How do you get a protein to hold on to a surface that is oily in one place and charged right beside it? Nonpolar side chains need a close fit to shed their water, while charged ones give up water reluctantly unless a partner is waiting. That is the problem posed by this mostly helical site on an HAD-IB family hydrolase from an Acidimicrobiaceae bacterium.

Here is the target: MHKRKVAVFDFDGTITKRDTFLPFLLSYGSGKIIRSAFKTALQRKEGNFRNTLKANALREIFAGYPIERFLNDGMAYAESLHNKFRKGTLDHIAGHKAQGHILVMVTASLASYTRPIGSLLGFDHVIGVELEAEAEFLTGEIKGNNVRGSEKARLLKEWLGEEQAEIWGYGNSRGDREMLAMADHQVWVS

Our binder is a nanobody, numbered sequentially along its chain, and it starts as: EVQLVESGGGLVQPGGSLRLSCAASGFTFSFYVMSWVRQAPGKGLEWVADIRPDGSKKYYVDSVKGRFTISRDNAKKSLYLQMNSLRAEDTAVYYCARLLFPGDDSVLISHRGQGTLVTVSS

Modelled complex:
Amino acid sequence: MHKRKVAVFDFDGTITKRDTFLPFLLSYGSGKIIRSAFKTALQRKEGNFRNTLKANALREIFAGYPIERFLNDGMAYAESLHNKFRKGTLDHIAGHKAQGHILVMVTASLASYTRPIGSLLGFDHVIGVELEAEAEFLTGEIKGNNVRGSEKARLLKEWLGEEQAEIWGYGNSRGDREMLAMADHQVWVS
Amino acid sequence: EVQLVESGGGLVQPGGSLRLSCAASGFTFSFYVMSWVRQAPGKGLEWVADIRPDGSKKYYVDSVKGRFTISRDNAKKSLYLQMNSLRAEDTAVYYCARLLFPGDDSVLISHRGQGTLVTVSS
Repeated sequence: MHKRKVAVFDFDGTITKRDTFLPFLLSYGSGKIIRSAFKTALQRKEGNFRNTLKANALREIFAGYPIERFLNDGMAYAESLHNKFRKGTLDHIAGHKAQGHILVMVTASLASYTRPIGSLLGFDHVIGVELEAEAEFLTGEIKGNNVRGSEKARLLKEWLGEEQAEIWGYGNSRGDREMLAMADHQVWVS
Repeated sequence: EVQLVESGGGLVQPGGSLRLSCAASGFTFSFYVMSWVRQAPGKGLEWVADIRPDGSKKYYVDSVKGRFTISRDNAKKSLYLQMNSLRAEDTAVYYCARLLFPGDDSVLISHRGQGTLVTVSS
């Protein structure tokens, strides 16, 4: 049997030139980010200030937010990012696509806007941050764990299953270290 | 405003073929996953097929695989469904739909057209 060939890409700083997550959250008003930062500073969580800040910001912005509006916001934001991709990374994506390789995105950004971009670029699967919903409204909570560091690797391994694959990995930061360690071919984008 | 206008429905004998068309306007067509959904008499909506923005991936409900082909022409902002080997159970109103994906295997229809009736009968 032929071994699957899989190309895995981080999003922020790898497909895009810059971080996309903070600007998205700021579009809902900087006051919400300031309140979440203040709330985070009052909490006594060790070594996870960044994760706690992200969780508080998402609660502040999205608790009670309509799902359909959230998805429409994601589509609009994804469209606004169309011209902010790294040409070199797009060339790699096109090369893998031309060879029939499976394309997977693994990102700490919200799937609401990264999944549409994955569809546009021909990705087979997008692993991104999902928010919990109750009925037609978001709760503001992250569904599962934050997709960062070892969690990226864990989710990728879970998606791949037991069957072996030849893996090309594309990343740009410490948060990609564990995921890229799974790859047979590592590309660190700068 | 978003508009989706279906055409090409009609009466056809079992084993026959029809080609449905959908003209889209009022949005960036090439950015969206597009779909055909149908509603048989007295039943709920059934997803039939969808197609990714670049046309590279196409997905079908099991009951139509090998018989139906979804396609799109982004330059003409048009969606198509080629239906071959039609059966009586394919009788339904067929709708062109623009989709949103929440990520939990669920799908939201953000907009759909008025539909086109396909009747498969001797």

Every structure and every effect on binding that we discuss is computed, not measured.

In the starting model, the binder's CDR1 loop lies against the target's Met75, Glu79 and Leu120. CDR2 touches target Ser119 and pairs charges with Lys97 and Asp124, while CDR3 covers target Leu71 and Met75. Each trial edits the best sequence so far, which we will call the working design.

We begin in CDR3 with Leu100→Arg. The binder's leucine rests on the target's Leu71 and Met75. The edit is predicted to be harmful, and the variant has no reliable placement on the target. A likely reason is that a charged group makes a poor cover for two nonpolar side chains. We keep the leucine.

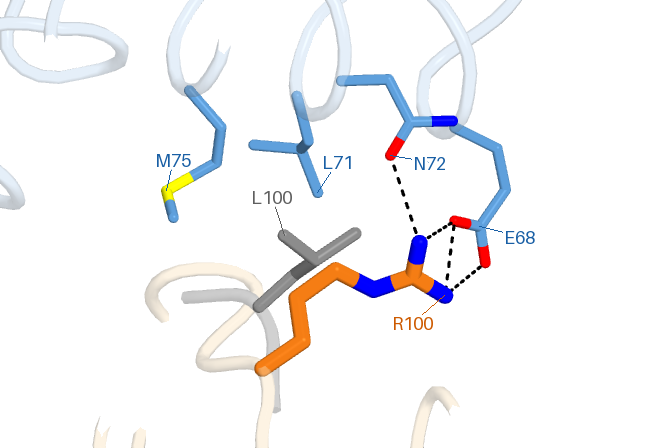
Leu100→Arg, with the old side chain in gray, the new one in orange, and target Glu68, Leu71, Asn72 and Met75 in blue. Throughout, dashed lines are the polar contacts of just the one model drawn; a bond that most other predictions lack is treated as absent in the text.

The second trial combines Lys57→Met in CDR2 with Ser110→Thr in CDR3. The lysine forms a salt bridge with target Asp124, and the serine just grazes target Glu68. Predicted affinity decreases, and the binder's position becomes uncertain. Methionine has roughly lysine's reach without its charge, so I suspect the missing salt bridge, although we cannot separate the two edits.

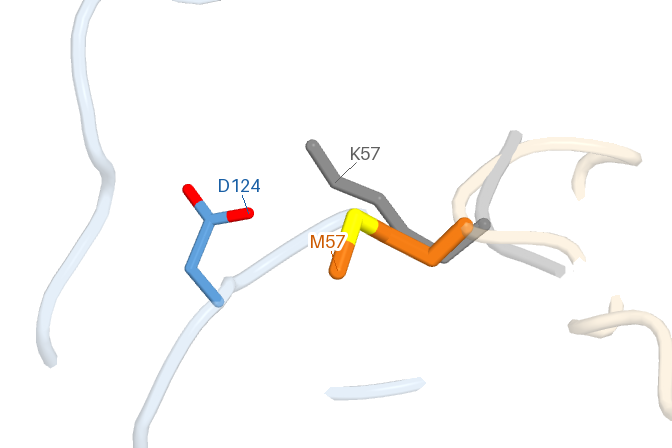
Lys57→Met beside the target's Asp124.

Next comes Ser56→Lys, at a CDR2 position with no lasting contact with the target. This is predicted to be harmless, but it brings no gain and is not kept. The lysine finds no steady partner either, and the salt bridge from binder Asp54 to target Lys97 disappears. Notice what that suggests: this particular charge pair may be worth little on balance.

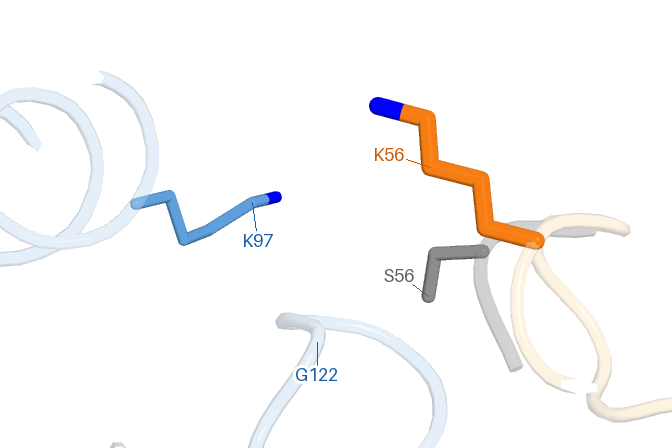
Ser56→Lys with target Lys97 and Gly122.

Now take Arg52→Ser together with Asp54→Ser, both in CDR2. The arginine brushes target Ser119, and the aspartate makes that bridge to Lys97. The modelled interaction gets weaker, leaving no trustworthy arrangement to inspect. Since the bridge has just gone missing without an evident cost, I hesitate to blame it alone. Two small serines might also support the loop less well.

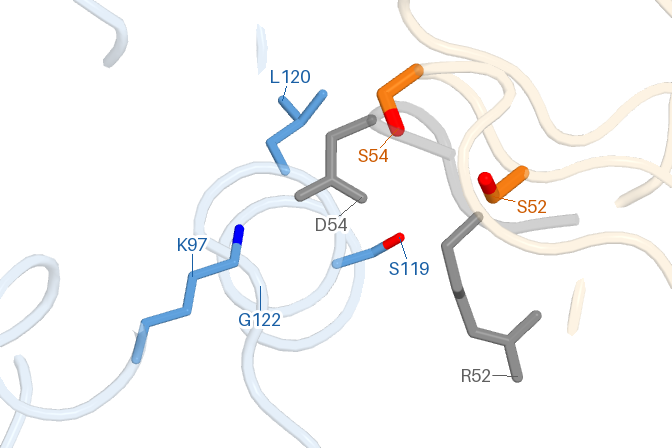
Arg52→Ser and Asp54→Ser with target Lys97, Ser119, Leu120 and Gly122.

The fifth trial pairs Arg52→Leu with Leu108→Ile. Again we replace the arginine at the edge of target Ser119, along with a CDR3 leucine that leans on target Leu71. The pair is predicted to be harmful, and the new contacts cannot be read with confidence. Isoleucine branches nearer the backbone and may fit less well, but position 52 could equally be responsible.

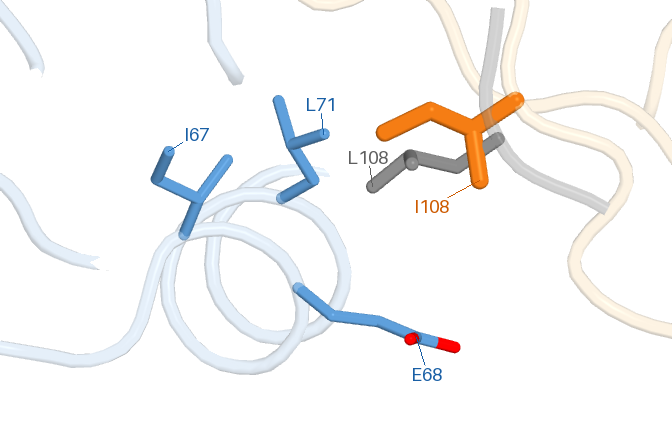
Leu108→Ile near target Ile67, Glu68 and Leu71.

What about Tyr32→Lys with Ser56→Ile? The tyrosine, in CDR1, lies against target Met75, while the serine has no regular partner. Here predicted affinity decreases, and the complex has no well-defined geometry. Aromatic rings sit well against methionine's polarizable sulfur, so trading the ring for a charge is a plausible cost, though the isoleucine may contribute.

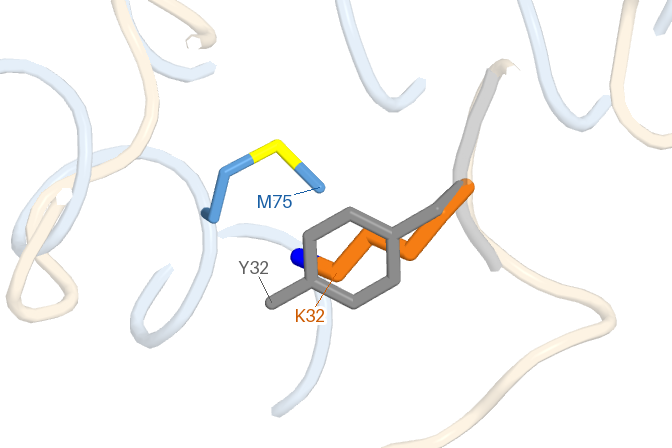
Tyr32→Lys and target Met75, with the variant laid onto the earlier design's pose.

Trial seven brings together two edits we have met, Arg52→Leu and Ser56→Lys. Between them, the old residues offer only that light touch on target Ser119. The result is a weaker modelled interaction, with no dependable pose. Because Ser56→Lys alone is about neutral, suspicion falls on the leucine, which cannot hydrogen-bond to the nearby target serine.

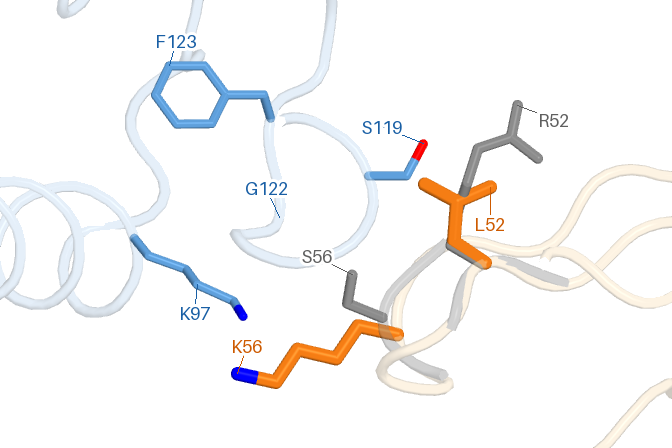
Arg52→Leu and Ser56→Lys overlaid on the earlier design's pose, with target Lys97, Ser119, Gly122 and Phe123.

Then we try Tyr32→Ser with Ser56→Gln, again replacing the ring on target Met75 and the unengaged CDR2 serine. This combination is predicted to be harmful, and where the binder sits is unclear. Both trials that remove the tyrosine lose ground, which fits a useful contact with the methionine. Both also alter position 56, so that remains an inference.

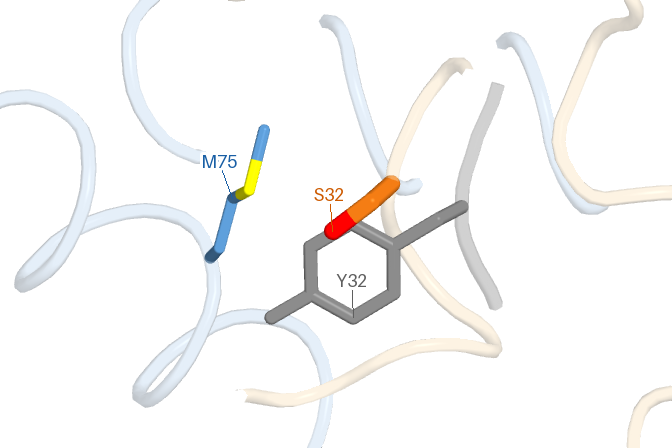
Tyr32→Ser next to the target's Met75.

Our working design is still the starting sequence, and the ninth trial is Leu100→Ile, at the residue covering target Leu71 and Met75. Predicted affinity decreases. No convincing pose emerges, but the chemistry is instructive: these side chains have the same atoms and similar hydrophobicity. Taken with the arginine result, this suggests that the position is sensitive to shape as well as polarity.

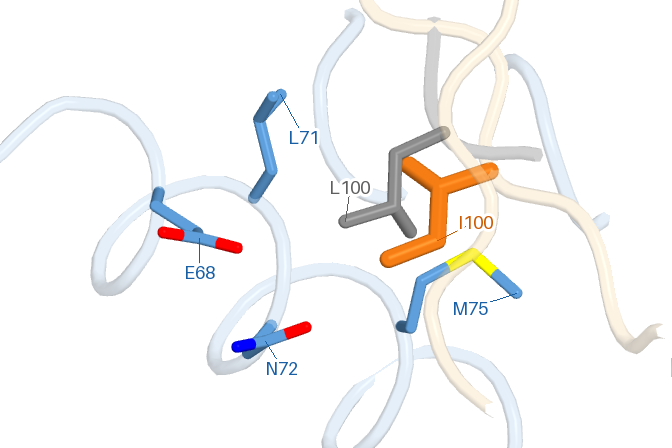
Leu100→Ile among target Glu68, Leu71, Asn72 and Met75.

Two residues along CDR3, we try Pro102→Leu. The proline sits against target Leu71. The modelled interaction gets stronger, and this variant becomes the working design. The leucine keeps the contact with Leu71 and also reaches target Ile67. Probably the longer side chain buries more nonpolar surface, although releasing proline's constraint on the backbone could matter too.

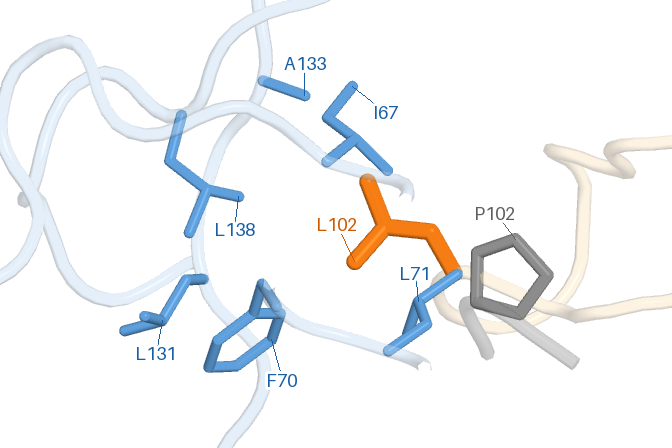
Pro102→Leu with target Ile67, Phe70, Leu71, Leu131, Ala133 and Leu138.

On that background we make Arg52→His and Val107→Phe. The arginine now skims target Phe123 and Asp124, and the valine, in CDR3, has no consistent contact. Predicted affinity increases greatly, and both edits enter the working design. His52 makes a hydrogen bond to target Ser119, and the neighbouring binder Pro53 gains contact with target Leu120. Phe107 has no steady partner on the target. A compact polar ring may let CDR2 settle closer, in a way that serine and leucine do not. But the phenylalanine could be shaping CDR3 indirectly, so the credit belongs to the pair.

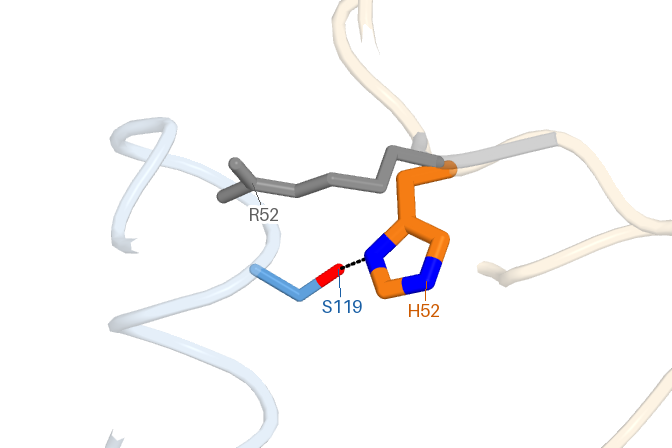
Arg52→His and target Ser119, with the old binder laid onto the new pose.

Trial twelve is Asp54→Glu with Phe101→Gly. The aspartate pairs with target Lys97, and the phenylalanine, in CDR3, lies across target Arg115, Pro116 and Ser119. The modelled interaction gets much weaker, so neither edit stays. Glu54 still bridges to Lys97 and touches target Gly122, but Gly101 scarcely reaches target Leu71 and Arg115. Elsewhere, binder Lys57 loses its bridge to target Asp124. Removing a broad ring and loosening the backbone seems the likelier cause, though the longer glutamate might also displace CDR2.

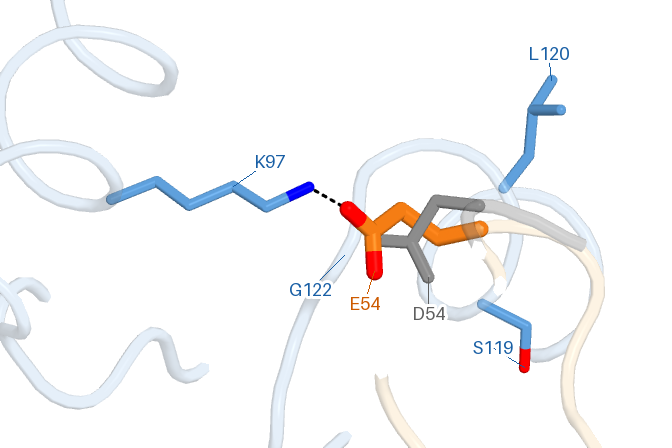
Asp54→Glu with target Lys97, Ser119, Leu120 and Gly122.

Now consider Lys57→Ser by itself. In the working design, this lysine runs along target Gly122 and pairs its charge with Asp124. The edit is predicted to be very harmful. The serine makes no lasting contact, and although binder Asp54 picks up Gly122, that does not compensate. With the earlier methionine trial in mind, we can infer that this position needs both reach and positive charge.

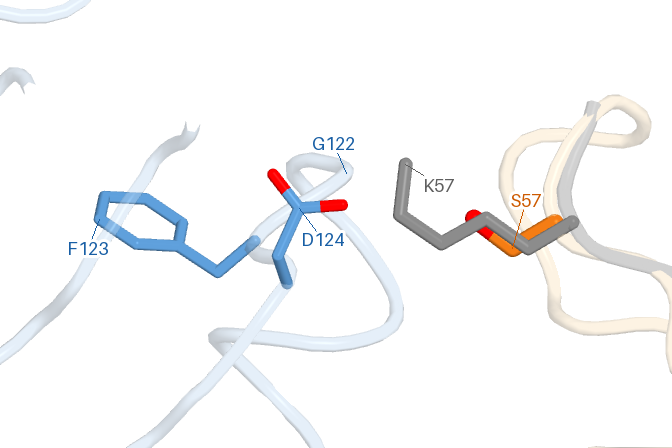
Lys57→Ser beside target Gly122, Phe123 and Asp124.

In CDR1, we turn to Val33→Pro, where the valine makes only glancing contact with target Ser119. Predicted affinity is essentially unchanged, and the working design keeps its valine. The proline has no steady contact, yet the interface shifts around it. Binder Asp104 gains packing against target His125 and a hydrogen bond to the backbone of Val126. Meanwhile, binder Thr28 and Pro53 lose their packing on target Glu79 and Leu120 respectively, and binder His52 loses its hydrogen bond. The gains and losses may roughly cancel.

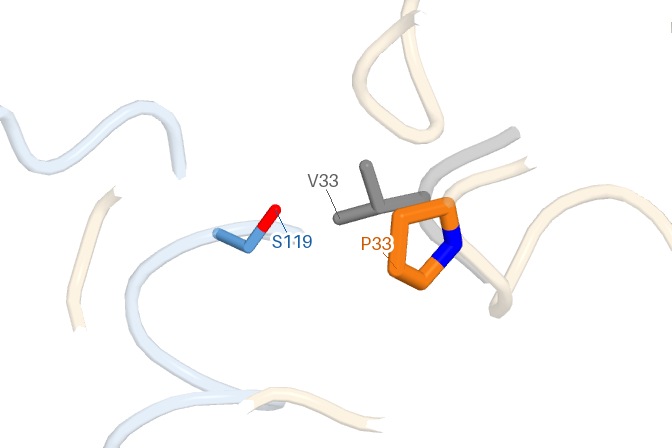
Val33→Pro near the target's Ser119.

Trial fifteen is Asp104→Gly in CDR3. This aspartate forms a salt bridge with target Arg115 and a hydrogen bond with target His125. With the edit, the modelled interaction gets weaker, so the aspartate stays. Glycine holds neither partner. Losing the carboxylate is the simplest explanation, and extra flexibility in the loop may add to the cost.

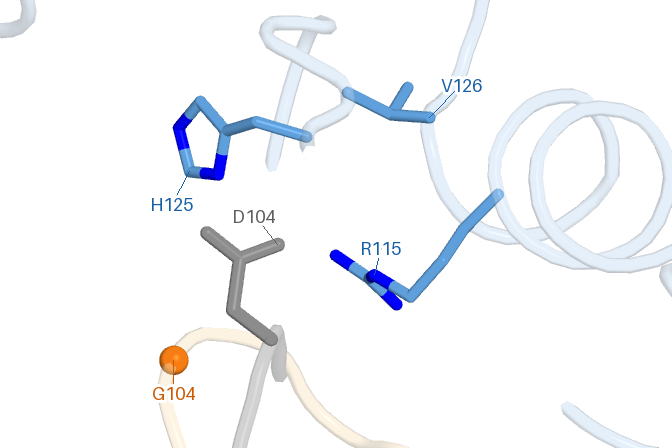
Asp104→Gly with target Arg115, His125 and Val126.

The best design overall therefore carries Arg52→His, Pro102→Leu and Val107→Phe. Its predicted binding is far better than that of the start, although the modelled interface is only moderately certain.

Here is its sequence: EVQLVESGGGLVQPGGSLRLSCAASGFTFSFYVMSWVRQAPGKGLEWVADIHPDGSKKYYVDSVKGRFTISRDNAKKSLYLQMNSLRAEDTAVYYCARLLFLGDDSFLISHRGQGTLVTVSS

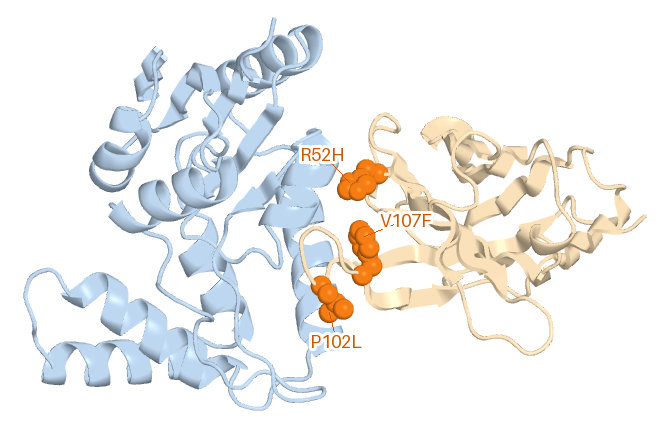
The whole final complex, with the target pale blue, the binder pale orange, and the side chains from Arg52→His, Pro102→Leu and Val107→Phe as orange spheres.

So what does this target want from a binder? Around its Leu71, the predictions favor nonpolar side chains of a particular shape, with leucine at binder positions 100 and 102. They favor complementary charges too, most clearly binder Lys57 against target Asp124, and also binder Asp104 against target Arg115 and His125. The bridge from binder Asp54 to target Lys97 looks more negotiable.

With less certainty, because the edits come in pairs, they favor binder Tyr32 on target Met75, binder Phe101 across target Arg115 and Pro116, and a histidine at binder position 52 bonding to target Ser119, accompanied by Phe107. Binder Thr28, Phe31 and Pro53 also line the interface, but no trial tests them.

What the predictions discourage is putting charge or a differently branched side chain at position 100, shortening and neutralizing Lys57, or stripping the contacting side chains of CDR3 down to glycine.